# Substitutions in a minibinder against PqqD

The target is coenzyme PQQ synthesis protein D (PqqD) from Bacillota.

Target sequence: MKIKEGYLVREIADCYIVVPVGERVIEFKGIMTLNDTGNFIWRCLTEDISYNQLLTSILDEYEIDEVTAKADLDDFIQSARESGVLEE

Starting binder sequence: SNFFPMEVYPDNPEEPTPAQRLIAVILSLLASGEIDDEELDRLLIAFLEALKREEAEAAKKKKQ

In silico complex, binder last:
Amino acid sequence: MKIKEGYLVREIADCYIVVPVGERVIEFKGIMTLNDTGNFIWRCLTEDISYNQLLTSILDEYEIDEVTAKADLDDFIQSARESGVLEE
Amino acid sequence: SNFFPMEVYPDNPEEPTPAQRLIAVILSLLASGEIDDEELDRLLIAFLEALKREEAEAAKKKKQ
């Protein structure tokens, strides 16, 4: 799975804002915000990665338990899927 | 579970808040390609400021 091309991430203060660019604006009519964990997940998804590889990367980067990491990842994937930004 | 990693703010036309009106402006400029990084960042700052103000106002109403 990976994020579709045509999105730009801007860091504004301590927040990450994702905007569509070019023709992607027609398909995605909105803006997304990411926290630090969301930005990390987004960057991992710039290339094709499996769920288990991504979960492992989160556990390696953060001092959180597997149950919490899985819940956060599942929430991210659900939002990305519903927004149409995820290529699977 | 303790963090919500992604929040989506649609370009919702029904009763747009000030923050939602800024989304429409930002998307229009991105679609035309007539915006540079500094202009985009200024609009994104304005969007975040409007959003924080609206959230603070909503929180005050809940205390009543």

Every structure and binding outcome here is a prediction, with no experimental measurement behind it.

## L27→W

We begin in the binder's first helix with L27→W, and predicted binding is weaker than for the starting design. The leucine rests against target P20, K29 and G30. Tryptophan hydrogen-bonds to the target backbone at V25 and F28, but gives up P20 and G30, while binder A31 loses target V25. The large ring probably fits this spot poorly, so we keep the starting design.

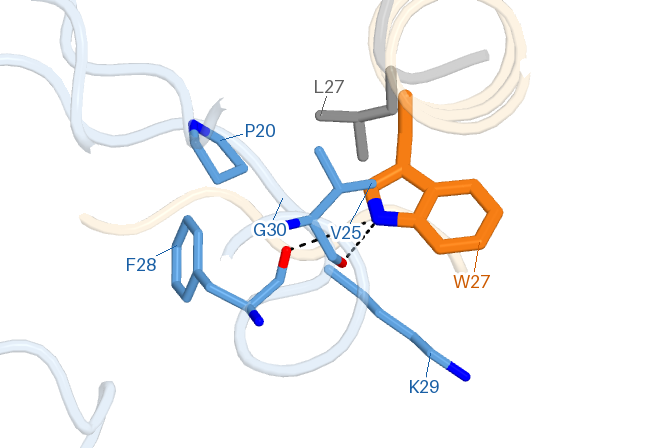
L27→W, with the old side chain in gray, the new one in orange, and target P20, V25, F28, K29 and G30 in blue. The close-ups each come from a single predicted structure, whose polar contacts are dashed; a bond that most other predictions lack is treated as absent in the text.

## M6→L

M6→L, in the loop before the binder's strand, is superior by the score and becomes the current lead. Methionine lies in a largely hydrophobic patch formed by target M32, L34, W42, F76, S79 and A80. Leucine keeps all of these except W42, so the contacts alone don't explain the gain. Perhaps the less flexible leucine gives up less freedom as it settles in.

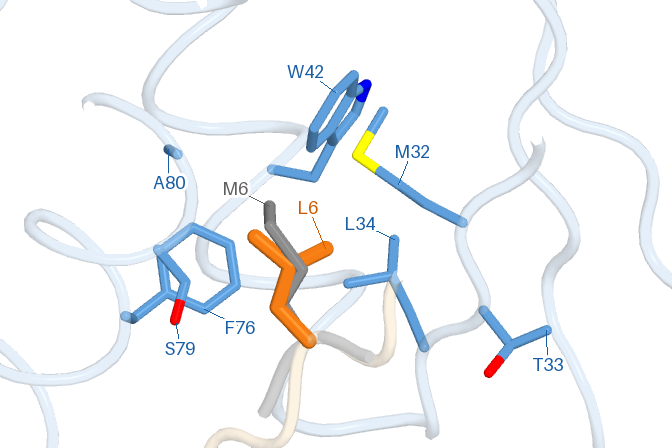
M6→L among target M32, T33, L34, W42, F76, S79 and A80.

## L40→N

The calculation disfavors L40→N, in the binder's second helix. Leucine leans on target R10, whereas asparagine finds no lasting partner. Elsewhere, binder F4, I26 and D41 lose touch with target Y62, I31 and I12, respectively. Arginine has a nonpolar stem beneath its charged tip, and a short polar side chain may cover it poorly. L40 stays.

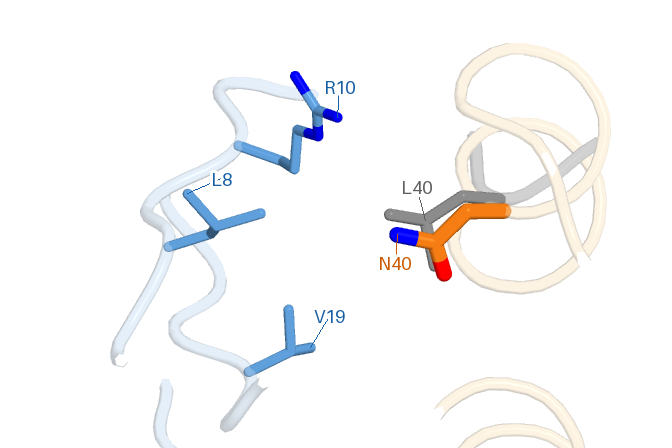
L40→N beside target L8, R10 and V19.

## E7→N and Y9→L

This mutant pairs E7→N with Y9→L in the binder's strand, and predicted binding is about unchanged. Both positions keep their backbone hydrogen bonds, to target T33 and I31 respectively. N7 adds a hydrogen bond to T33, L9 loses the tyrosine's contact with it, and binder K52 gains a salt bridge to target D14. These effects may cancel, or each may matter little. Neither substitution is kept.

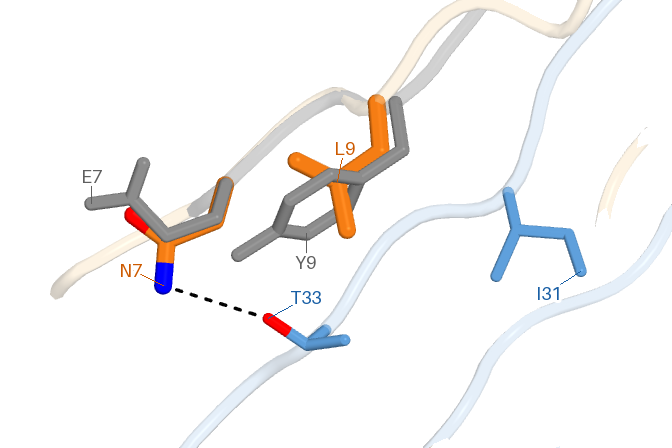
E7→N and Y9→L alongside target I31 and T33.

## Y9→H

Y9→H, on its own, is level with the current lead by the score. Histidine preserves the backbone bond to target I31 and the contact with target T33, then adds packing against I31 and a hydrogen bond to T33. The additions bring no clear benefit, possibly because a new hydrogen bond replaces one to water. We keep Y9.

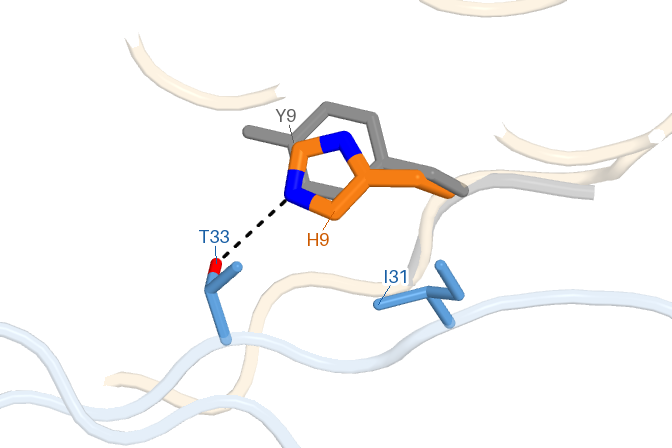
Y9→H next to target I31 and T33.

## F4→N

The calculation is indifferent to F4→N, in the binder's N-terminal loop. That is surprising, because in the current lead the ring nestles among target T37, I41, I58, Y62, D72 and F76, while asparagine only grazes target N35. Binder F3 also loses target T37 and Y62. However, binder P5 gains a backbone hydrogen bond to N35 and contacts with D72 and F76, so the loop seems to compensate by rearranging. F4 is retained.

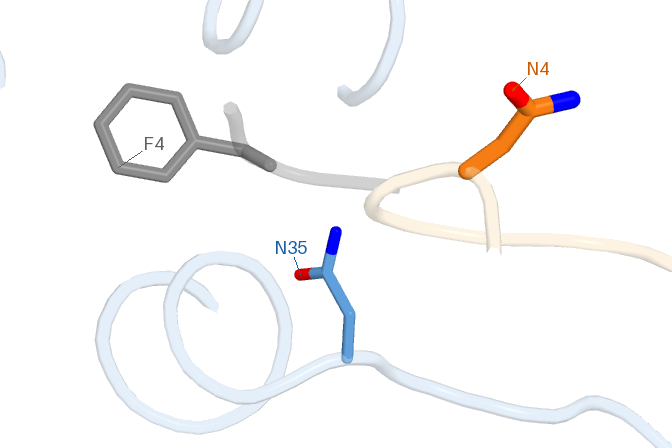
F4→N near target N35, with the old binder laid onto the new pose.

## F47→W

With F47→W, in the binder's second helix, predicted binding is stronger. Phenylalanine only brushes target I31 and T33. Tryptophan sits firmly against both and also reaches target I17. The larger ring plausibly fills space left open over the target's strands, burying more nonpolar surface. This mutant, which also carries L6, becomes the current lead.

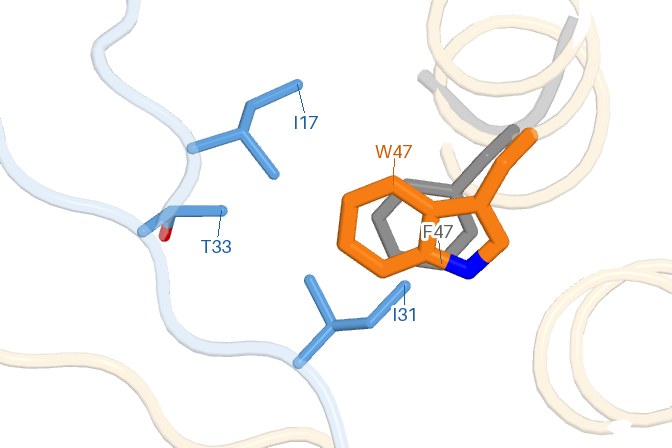
F47→W with target I17, I31 and T33.

## L27→I

Back in the first helix, L27→I is inferior by the score. In the current lead, leucine touches target P20, V25, K29 and G30, and isoleucine drops V25. Farther away, binder D37 and L40 lose their hold on target R10, including the D37 salt bridge. The two side chains are the same size, so branching nearer the backbone may change how the helices sit. The substitution is discarded.

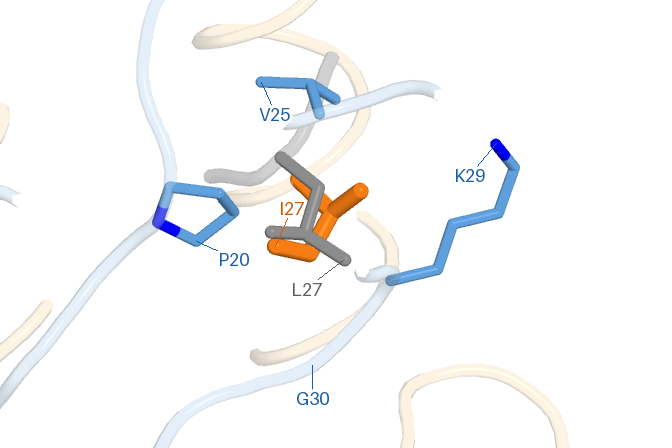
L27→I amid target P20, V25, K29 and G30.

## L27→P

At the same position, L27→P gives weaker predicted binding. Proline keeps target P20 and V25 and picks up V19, but leaves K29 and G30. Although binder I23 now reaches G30, binder A31 loses V25 and binder D37 loses its salt bridge to target R10. Proline lacks the amide hydrogen used in helical bonding, so it may distort this helix. We stay with leucine.

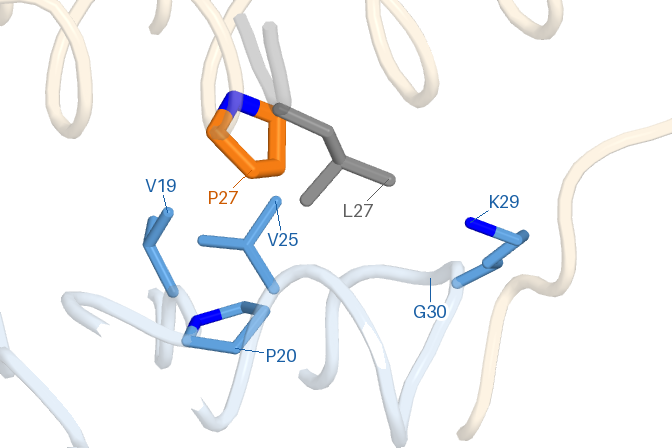
L27→P with target V19, P20, V25, K29 and G30.

## Y9→H in the W47 background

Y9→H returns, now with W47 present, and the calculation shows no real preference. Histidine holds the backbone bond to target I31, hydrogen-bonds to target T33, and lies against I31, M32 and T33 on that strand. Meanwhile, binder V8 loses M32. This looks like a redistribution of contacts, and the current lead stands.

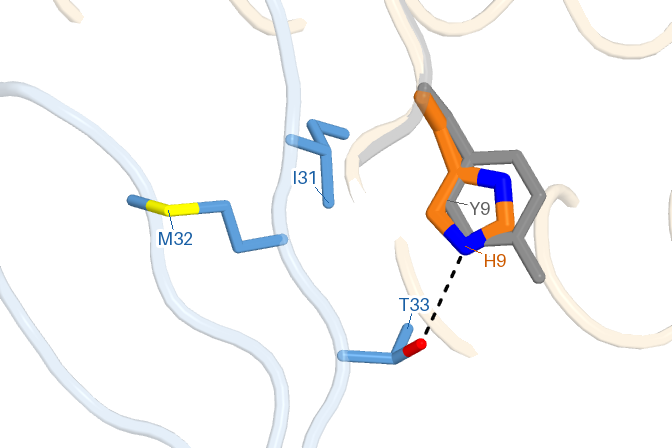
Y9→H beside target I31, M32 and T33.

## D37→A

Predicted binding holds about steady with D37→A, in the binder's second helix. Aspartate lies against target R10 and forms a salt bridge with it, while alanine scarcely reaches it. That bridge appears dispensable here, perhaps because binder D41 also pairs with R10. With nothing gained, D37 remains.

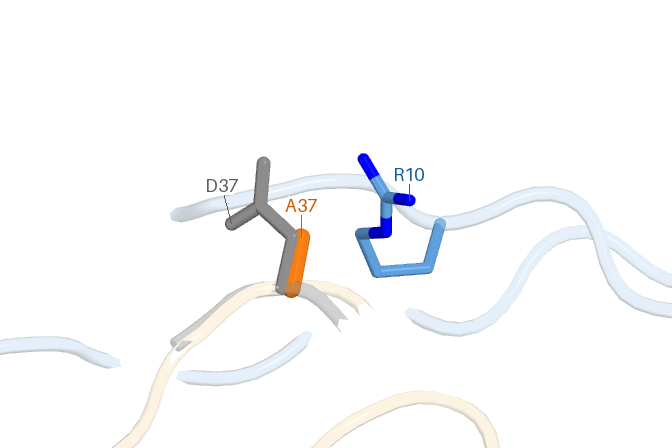
D37→A near target R10.

## D11→Y and K52→R

The calculation favors the mutant combining D11→Y, in the loop after the binder's strand, with K52→R, in the second helix. Tyrosine keeps the aspartate's backbone hydrogen bond and packing with target K29. Arginine forms a salt bridge to target D14, where lysine has no stable contact. Binder Y9 and L44 gain packing against target I31 and I12, respectively, while binder L48 loses target I12 and I17.

The new charge pair is a tempting explanation, but neither substitution is tested alone, so we cannot assign the credit. Both go into the current lead.

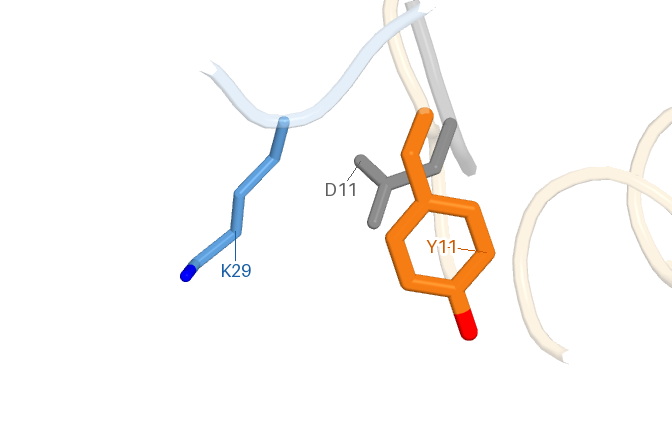
D11→Y beside target K29.

## E7→G

E7→G, in the binder's strand, roughly ties with the current lead by the score. Glutamate engages target T33 through a backbone hydrogen bond, and glycine makes the same bond without a side chain. The main chain therefore seems to do the work here. E7 is left in place.

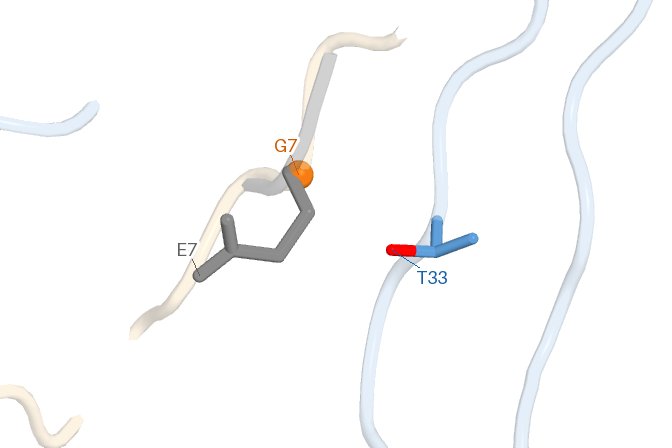
E7→G alongside target T33.

## Y11→W

Enlarging the binder's loop residue with Y11→W makes little difference to predicted binding. Either aromatic residue rests on target K29 and bonds to its backbone. Tryptophan finds no additional partner, which may be why its extra surface brings nothing here. We continue with Y11.

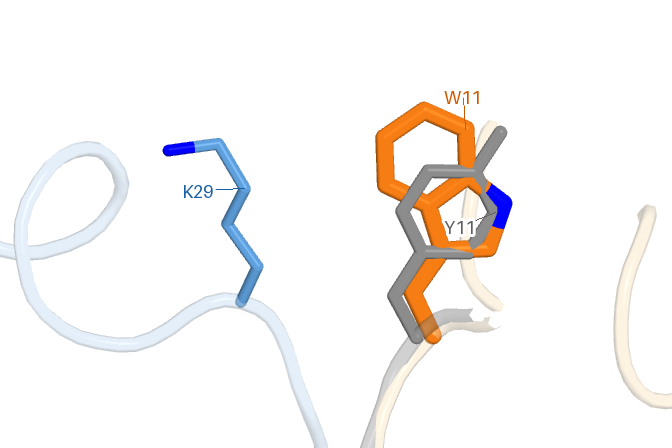
Y11→W next to target K29.

## L30→A and L40→Y

This mutant changes both binder helices, with L30→A and L40→Y, and it is far inferior by the score. Alanine keeps target V21 and the backbone bond to target G22, but loses target V19. Tyrosine spreads across target L8, R10 and V19, while binder D37 loses its packing and salt bridge with R10.

Since D37→A is tolerated, that lost bridge is unlikely to be the whole story. A gap at position 30, crowding at position 40, or both could be responsible. Both leucines stay.

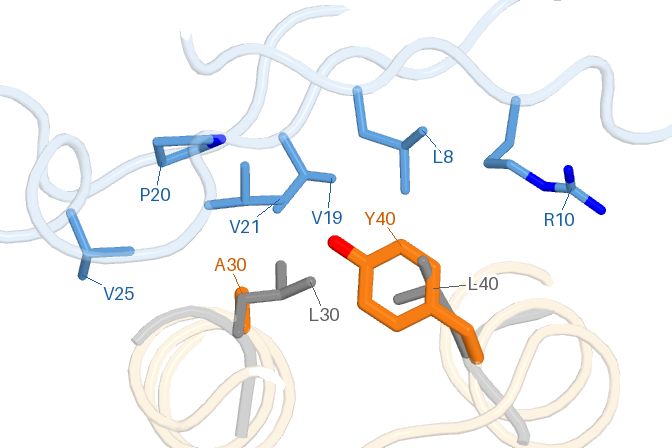
L30→A and L40→Y with target L8, R10, V19, P20, V21 and V25.

## F3→V and V8→L

Predicted binding is much weaker when F3→V, in the binder's N-terminal loop, joins V8→L in its strand. V3 keeps backbone hydrogen bonds to target T37 and D72 and adds another to N35, but loses the ring's packing against target T37 and Y62. L8 touches target F28 and M32, just as valine does. Binder F4, Y9 and Y11 also lose packing against target Y62, I31 and K29, respectively.

The whole segment seems to loosen, though we cannot say whether the missing ring or the bulkier strand residue is the cause. Neither is carried forward.

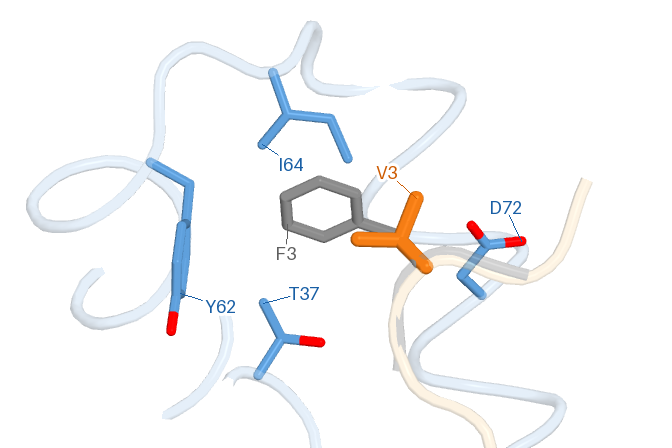
F3→V among target T37, Y62, I64 and D72.

## D41→E

D41→E, in the binder's second helix, is neither favored nor disfavored by the calculation. The longer acid still touches target I12 but loses the salt bridge to target R10, and binder D37 and L40 stop packing against that arginine. The exact arrangement around R10 appears to have some slack. The current lead is unchanged.

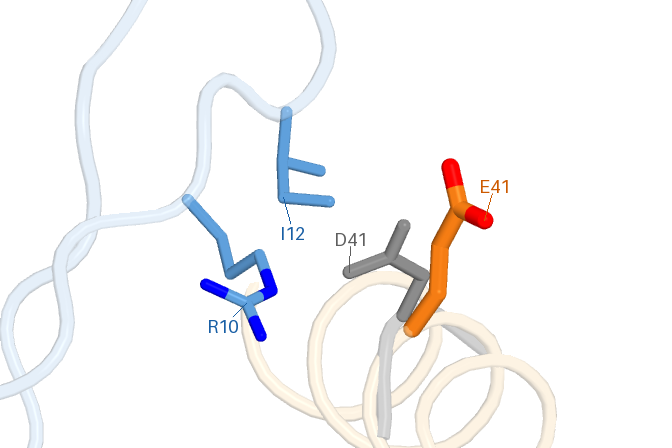
D41→E near target R10 and I12.

## M6→L, D11→Y, F47→W and K52→R together

The best design overall carries these four substitutions, and its predicted binding is far stronger than that of the starting design, with a confidently modelled interface.

Final binder sequence: SNFFPLEVYPYNPEEPTPAQRLIAVILSLLASGEIDDEELDRLLIAWLEALRREEAEAAKKKKQ

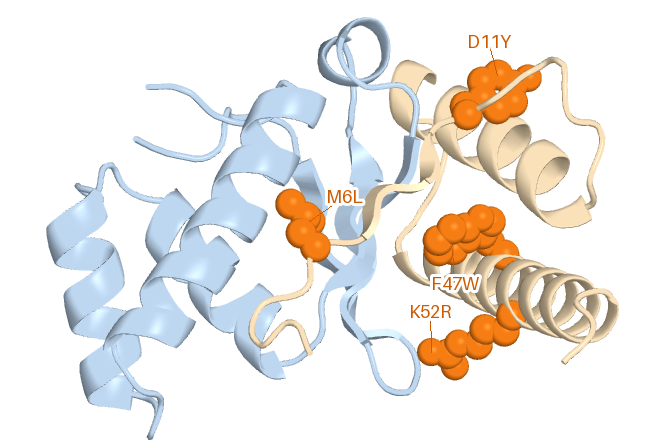
The whole final complex, with the target in pale blue, the binder in pale orange, and the side chains that differ from the start as orange spheres.

So what does PqqD want from a binder? The predictions favor a backbone that pairs with target T33, I31 and K29 through binder positions 7, 9 and 11, where several different side chains are tolerated. Side-chain identity matters more at the nonpolar patches. Leucine is preferred to methionine at binder position 6, against target M32, L34 and F76. Tryptophan is preferred to phenylalanine at position 47, over target I17, I31 and T33.

In the helices, the calculation favors leucine at binder position 27, beside target P20, V25, K29 and G30, and at position 40, against target R10. It also favors binder Y11 and R52 as a pair, with the arginine facing target D14. The binder's acids at 37 and 41 bridge to R10, although either bridge can go with little predicted cost.

The predictions argue against tryptophan, isoleucine or proline at binder position 27, and against asparagine at 40. The largest penalties come from L30→A with L40→Y and from F3→V with V8→L, so the cautious choice is to keep the original hydrophobic residues at all four positions. Added hydrogen bonds do not reliably strengthen predicted binding, and the modelled site seems to respond most to nonpolar side chains of a well-matched size and shape.